Client: The target is a protein known only as a predicted open reading frame, possibly just one domain of it: MARYMREDLRNDLKGINEVAKERGKVTYLEAQGRNGYTGLDEYSSITNRCIRTIKCGTPKECLHAALEWAI

My starting binder is a nanobody: QVQLQESGGGLVQPGGSLRLSCAASGSSISNYLMGWYRQAPGKQREQVATILSDGTAAYADSVKGRFTISRDNAKNTVYLQMNSLKPEDTAVYYCNAYPLGGPGSGGSSWGQGTQVTVSS

Predicted structure:
Amino acid sequence: MARYMREDLRNDLKGINEVAKERGKVTYLEAQGRNGYTGLDEYSSITNRCIRTIKCGTPKECLHAALEWAI
Amino acid sequence: QVQLQESGGGLVQPGGSLRLSCAASGSSISNYLMGWYRQAPGKQREQVATILSDGTAAYADSVKGRFTISRDNAKNTVYLQMNSLKPEDTAVYYCNAYPLGGPGSGGSSWGQGTQVTVSS
């Protein structure tokens, strides 16, 4: 079985966040569990406080949103 | 550490097409976030496309519908198909590899770049 899980998303976010940091972003993304879905939240790298939710959905939908956010 | 070599750049007329290749060696690209960046003279380097090992891709708005990133894991190579080229696409194009999924070493690996010039 090759289902893309929230933990796979968390691992991929590590690299996506490092690419974003190299490009000068001062924010990062984390995946959060919700009731029956995943939330993709943006945090300030300076304060570590949540700024906003980028996407709610499946881990794969959140991955796509994360890639678009990083570009 | 992965090493990257771009090819396929050149001079093309507006409306034309080019296909860039990025050959990787030293490591499999299957565990990397692969991408294409470009830098025009006097501008900051910008990301134009990115692709994961499962084929999930994203594009900058300026190239959506015209550029397609793809990968061939058997050849350890990433491609950028560039269609409907415009003069503003003129830049040096760089391939980039960033490790994903679990414990990885440091930052990105970059190729040397390939020049794309779109001119009448």

Where does it sit?

Consultant: Across a largely helical surface that spans the target's D12 to R23 and K60 to I71. The nanobody's CDR3 faces the first stretch, and its CDR2 the second. Numbering is sequential along each chain, not an antibody scheme. All structures and binding verdicts here are computed, and none has been tested at the bench.

Client: What does L52V do in the binder's CDR2?

Consultant: Predicted binding is stronger. Valine keeps leucine's hydrophobic contacts with the target's L63 and L67. Elsewhere, binder L33 gains target I16 and V19, and binder T50 reaches I71, while binder L100 loses G15. The shorter side chain may let its neighbours settle closer. This candidate becomes the template, the design that further mutations build on.

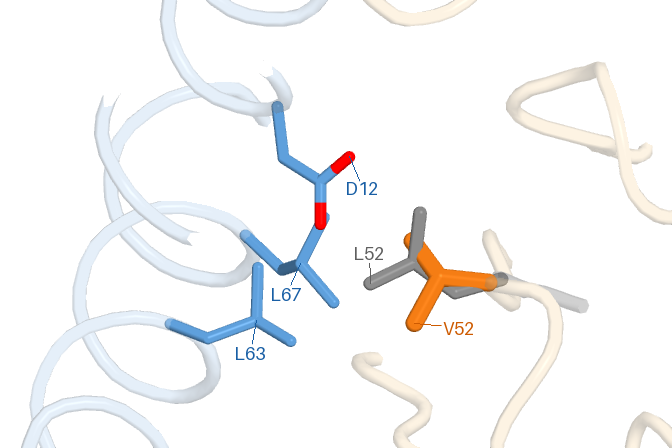
L52V with target D12, L63 and L67; close-ups show old side chains in gray, new ones in orange and target residues in blue. These views use one predicted model apiece and draw its polar contacts as dashes; the discussion ignores those that don't recur across predictions.

Client: And A58P, also in CDR2?

Consultant: It is far less likely to bind, by the model. Alanine rests against the target's L67 and E68, whereas the proline candidate has no reliable placement. Proline restricts the backbone and lacks an amide hydrogen, which may distort this strand. We keep A58.

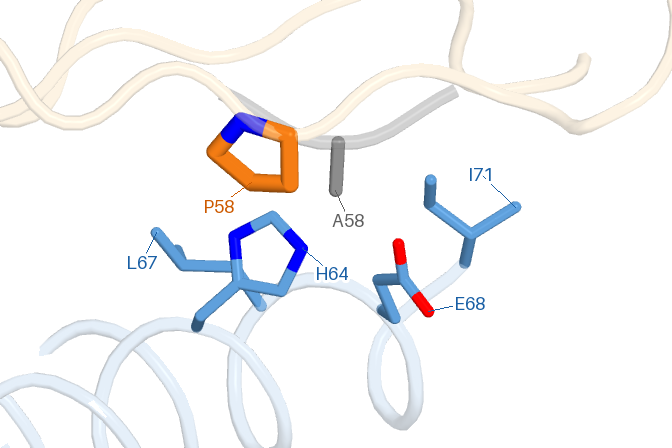
A58P with target H64, L67, E68 and I71.

Client: Suppose A58P comes with L33V in CDR1 and L100F in CDR3?

Consultant: Predicted binding is again far weaker. In the template, L33 touches target I16 and V19, and L100 touches D12, but this candidate's position is uncertain. A58P alone does similar harm, so we learn little about its companions.

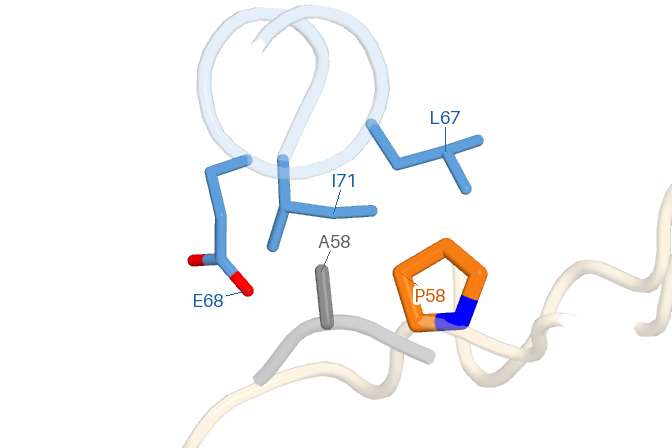
A58P with target L67, E68 and I71.

Client: What about A58V, Y98R and L100F?

Consultant: That candidate is predicted to bind much more weakly. The binder's Y98, in CDR3, lies across target G15, E18, V19 and E22. With all three mutations the model finds no convincing arrangement, and none can be singled out.

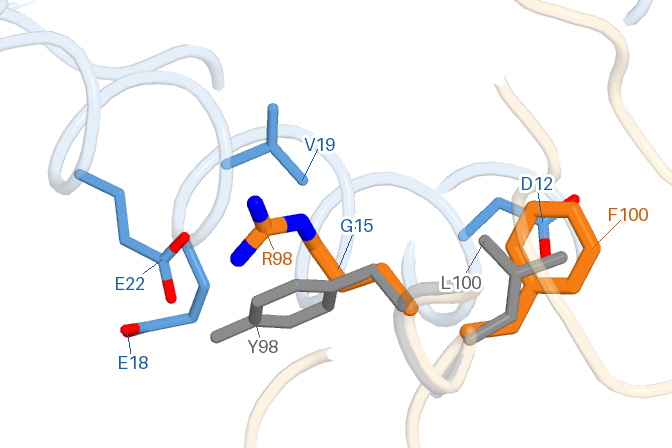
Y98R and L100F, overlaid on the template's pose, with target D12, G15, E18, V19 and E22.

Client: L33F, with D54Y and Y59D in CDR2?

Consultant: Much less likely to bind, by the model, and without a dependable pose. D54Y removes the charge that pairs with target K60, a plausible cost. But L33F also adds bulk beside I16 and V19, and Y59D puts an acid where tyrosine grazes I71.

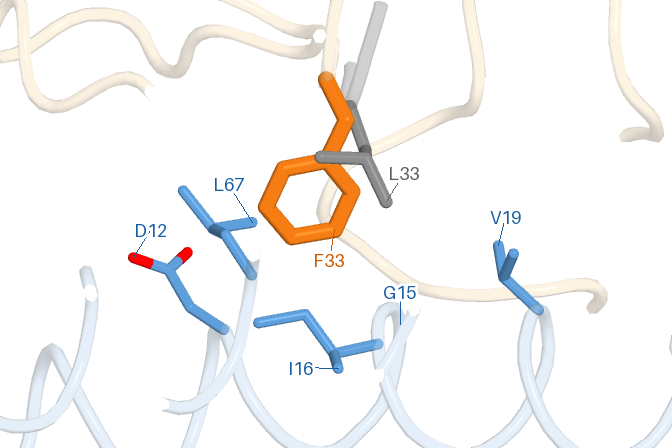
L33F with target D12, G15, I16, V19 and L67.

Client: How does L100F fare alone?

Consultant: Predicted binding is weaker. Phenylalanine touches target D12 just as leucine does, so the contacts don't explain the drop. The template keeps leucine.

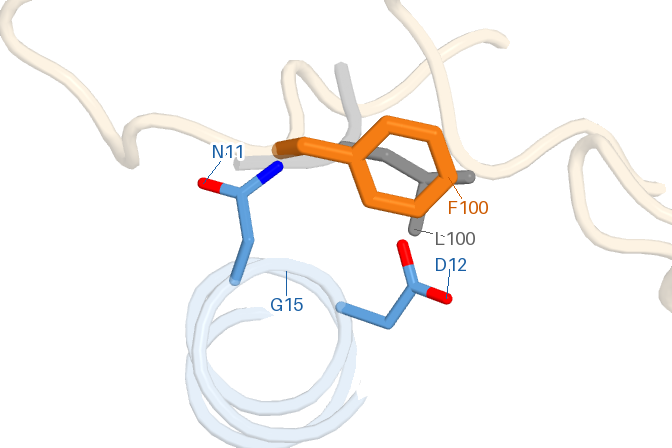
L100F with target N11, D12 and G15.

Client: Take V52T and T56N in CDR2, with G101A in CDR3.

Consultant: The model makes binding far less likely and cannot settle on a placement. Binder V52 and T56 both lean on target L63 and L67, with T56 also meeting H64, so more polar replacements may suit those leucines poorly. G101, which skims target N11 and K14, also loses flexibility.

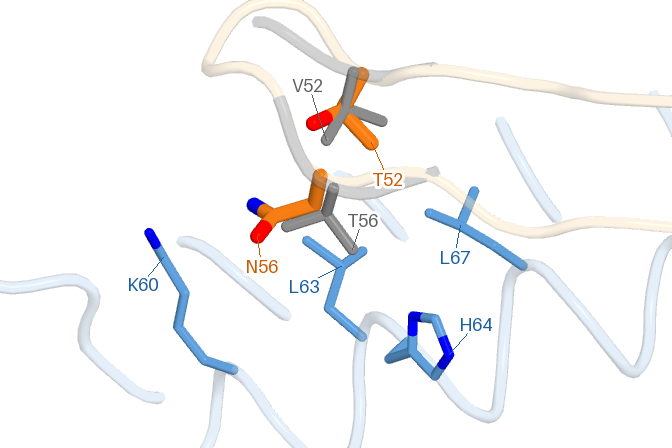
T56N and V52T with target K60, L63, H64 and L67.

Client: What happens with L33Y, Y98F and G107P?

Consultant: It is predicted to bind more weakly. Y33 hydrogen-bonds to target D12 and keeps I16, but leaves V19. F98 holds G15, E18 and V19 but not E22, and P107 loses glycine's faint touch on E22. Binder T50 and L100 also let go of I71 and D12. The new hydrogen bond apparently cannot offset these losses.

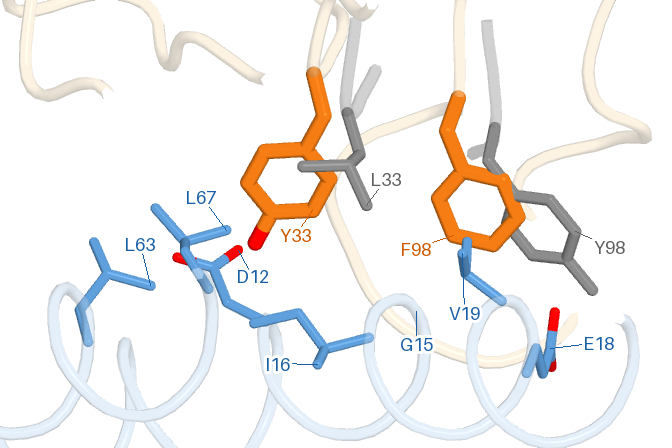
L33Y and Y98F with target D12, G15, I16, E18, V19, L63 and L67.

Client: And L33G, T56Q and G101S?

Consultant: Predicted binding weakens, with no trustworthy pose to inspect. Glycine removes the side chain that meets target I16 and V19, and glutamine puts a longer polar group beside L63 and L67. Either could matter, as could the serine. The template still carries only L52V.

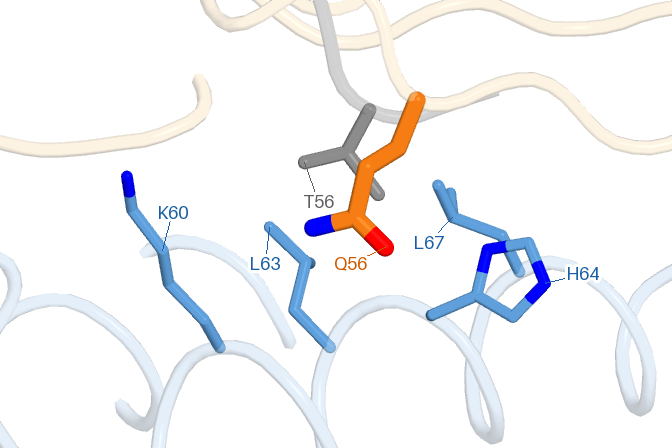
T56Q with target K60, L63, H64 and L67.

Client: What about V52L, restoring the original leucine, with T56Y and Y98R?

Consultant: This candidate is predicted to bind much more tightly. R98 keeps tyrosine's contact with target V19 and forms a salt bridge with E22. Y56 leaves L63, lies along H64, L67 and E68, and hydrogen-bonds to E68. L52 covers L63 and L67 as valine does.

Around them, binder D54 gains a hydrogen bond to H64 while A57 loses its backbone bond there, A58 reaches I71, and L33 trades I16 and V19 for L67. Giving the target's glutamates polar partners probably helps, though the credit can't be divided. All three mutations enter the template.

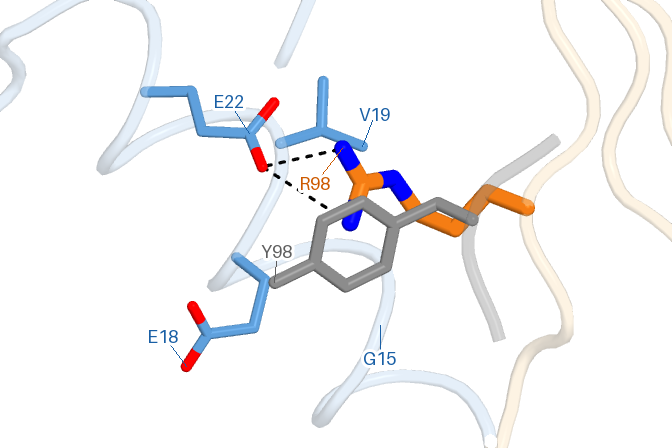
Y98R with target G15, E18, V19 and E22.

Client: Does G104A in CDR3 matter?

Consultant: Predicted binding is essentially unchanged. Neither glycine nor alanine makes lasting contact with the target, so the extra methyl seems to have nothing to engage. G104 stays.

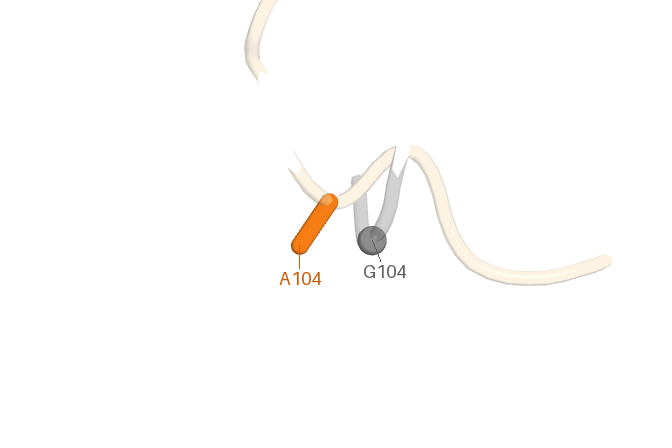
G104A, with no target residue near enough to draw.

Client: L33K, D54S and Y59L?

Consultant: Far less likely to bind, by the model, which cannot place it reliably. Serine cannot reproduce D54's salt bridge to target K60, and lysine brings a charge where L33 meets hydrophobic L67. Both are plausible causes; Y59 only brushes I71.

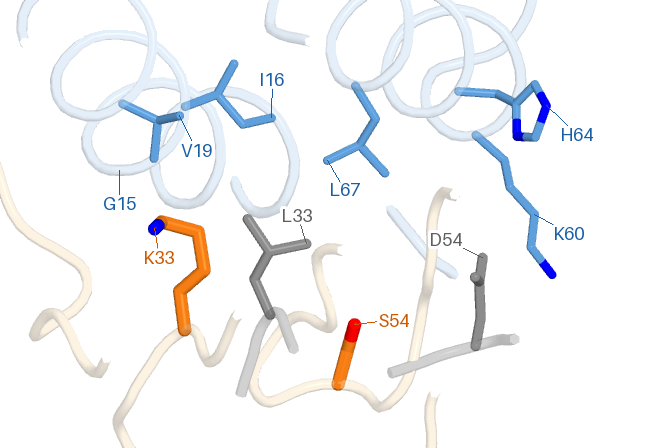
L33K and D54S with target G15, I16, V19, K60, H64 and L67.

Client: How about A58K, L100F and G101S?

Consultant: Predicted binding is weaker. K58 makes a salt bridge to target E68 and keeps I71, but gives up L67. F100 adds I16 to its contacts with D12 and G15, while S101 loses glycine's backbone hydrogen bond with N11. Added contacts do not guarantee a better interface, and these mutations are dropped.

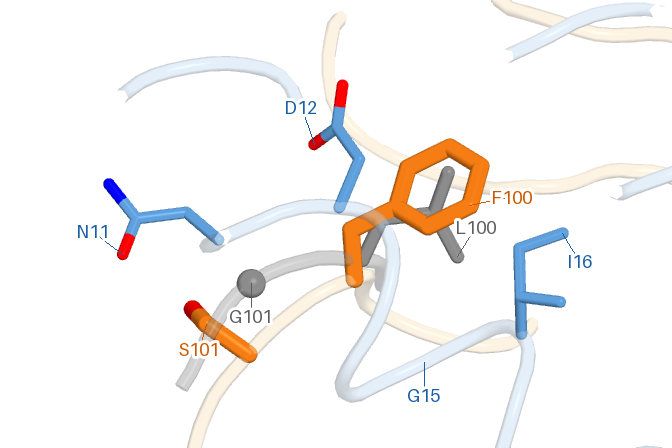
L100F and G101S with target N11, D12, G15 and I16.

Client: And Y56K, A58Y and L100F?

Consultant: It is predicted to bind far more weakly, and its pose is unresolved. Lysine removes the ring lying along target H64, L67 and E68, while tyrosine adds bulk where alanine meets L67 and I71. L100F, unfavorable alone on an earlier template, may contribute too.

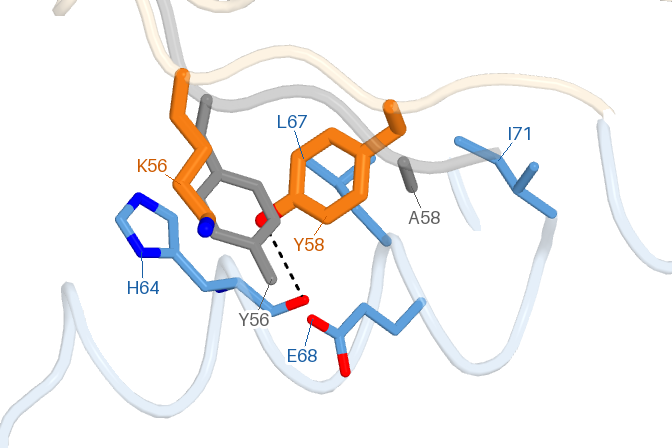
A58Y and Y56K with target H64, L67, E68 and I71.

Client: What do L52I, Y56D and G102D give?

Consultant: Much weaker predicted binding. I52 retains target L63 and L67. D56 hydrogen-bonds to H64 and touches L67 but loses E68, whose like charge may repel it. In CDR3, D102 loses glycine's light contact with N11 and K14. The links from binder L33 to L67, D54 to H64 and A58 to I71 also disappear.

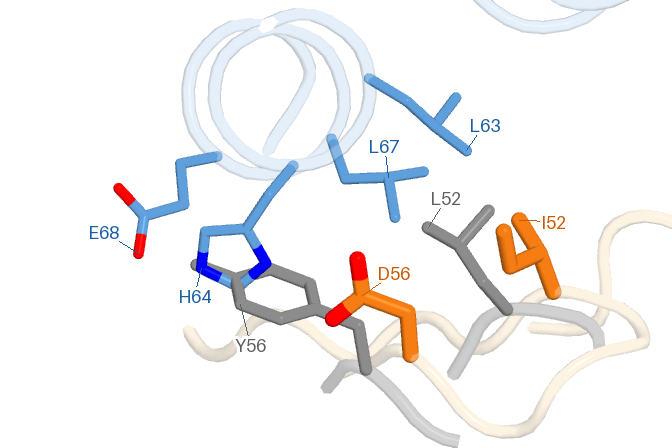
Y56D and L52I with target L63, H64, L67 and E68.

Client: Consider A58V with G102P and P103Y.

Consultant: That is more likely to bind, by the model. V58 adds target E68 to alanine's L67 and I71, and P102 rests against N11. Y103, like the proline it replaces, has no persistent target contact. Binder R98 gains a salt bridge to E18, the G106 backbone hydrogen-bonds to E18, and G101 switches its backbone bond from N11 to D12, although Y56 leaves L67.

Moving the proline may shape CDR3 to suit the helix, but valine could share the credit. This becomes the template.

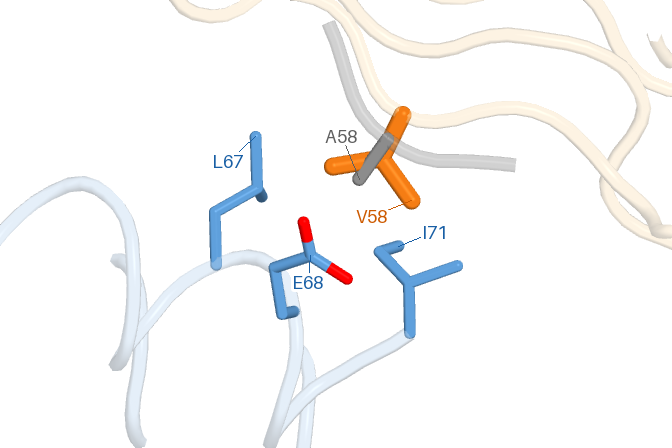
A58V with target L67, E68 and I71.

Client: What about Y56T, V58Y and G101S?

Consultant: Predicted binding falls sharply. T56 keeps target H64 but loses E68. Y58 adds hydrogen bonds to H64, and S101 adds one to D12 and touches D8. The binder shifts, however: Y103 reaches target A2, while D54 loses its K60 salt bridge, L52 loses L63 and T50 loses L67. The new bonds seem poor compensation for displacing CDR2.

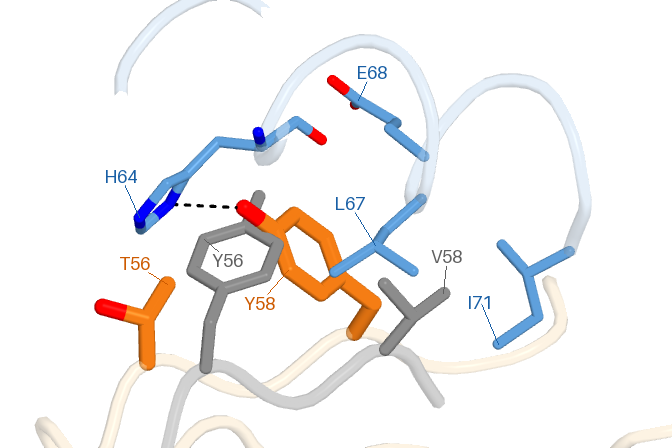
V58Y and Y56T with target H64, L67, E68 and I71.

Client: And G101L by itself?

Consultant: It is predicted to bind more weakly. Glycine's backbone hydrogen bond to target D12 gives way to a glancing contact. Binder R98 also loses G15 and its E18 salt bridge, and P102 loses N11. The loop probably needs glycine's small size or flexibility here, so G101 stays.

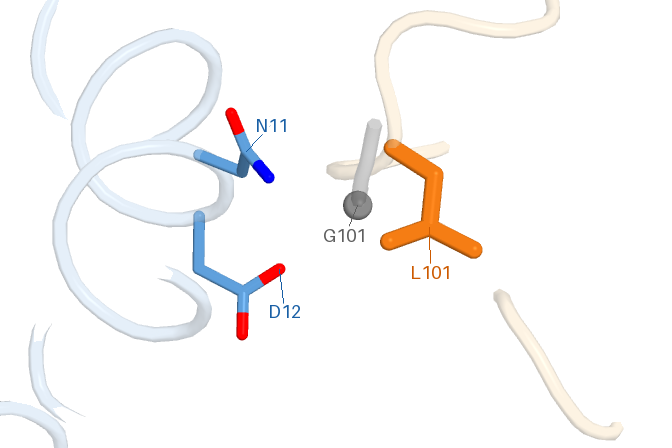
G101L with target N11 and D12.

Client: D54S, Y56T and P102G?

Consultant: Binding is far less likely, by the model, and no credible pose emerges. These mutations remove the side chains that engage target K60, H64, E68 and N11 all at once, so their separate costs are unknown.

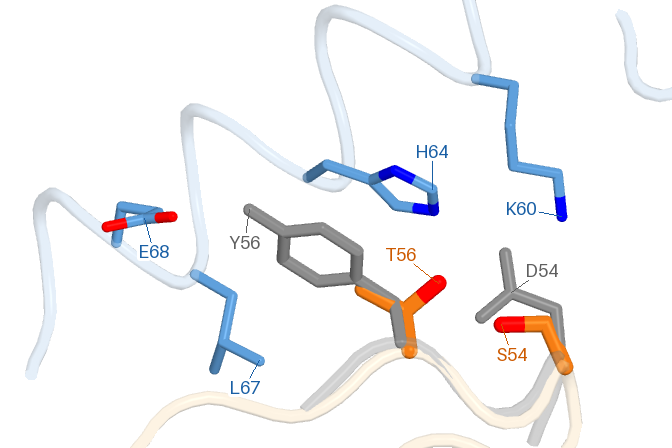
Y56T and D54S, overlaid on the template's pose, with target K60, H64, L67 and E68.

Client: Which design comes out best overall?

Consultant: The template carrying T56Y, A58V, Y98R, G102P and P103Y relative to the start. Its predicted binding is far stronger than the original's, and the model is confident in its interface.

Its sequence is: QVQLQESGGGLVQPGGSLRLSCAASGSSISNYLMGWYRQAPGKQREQVATILSDGYAVYADSVKGRFTISRDNAKNTVYLQMNSLKPEDTAVYYCNARPLGPYGSGGSSWGQGTQVTVSS

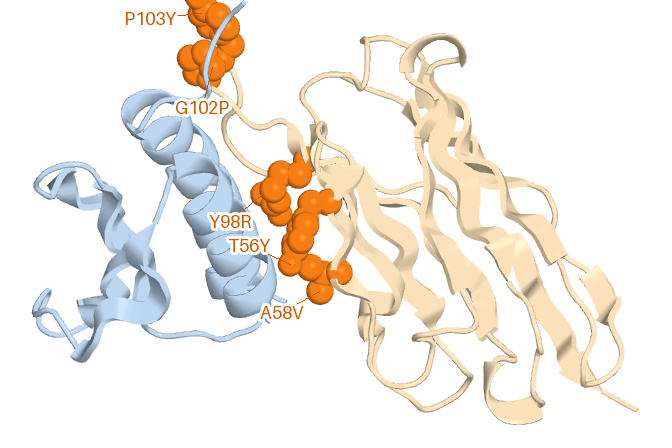
The final complex, with the target pale blue, the binder pale orange and side chains that differ from the start as orange spheres.

Client: So what does this target want from a binder?

Consultant: The predictions favor hydrophobic cover for target L63, L67 and I71, supplied mainly by binder L33, T50, L52 and V58, with framework Q47 also against I71. Valine can serve at 52 as well. Beside that patch, they favor an acid at binder 54 for K60 and H64, and a tyrosine at 56 for H64 and E68.

On the other helix, they favor arginine at binder 98 to reach target E18 and E22 across V19, leucine at 100 against D12 and G15, and glycine at 101 with proline at 102, which bring the loop against D12 and N11. Most of these preferences come from combined mutations, so they are less certain individually.

The clearest things to avoid are proline at 58, phenylalanine at 100 and leucine at 101, each of which weakens predicted binding alone. The predictions also disfavor combinations that remove D54 or Y56, or put tyrosine at 58.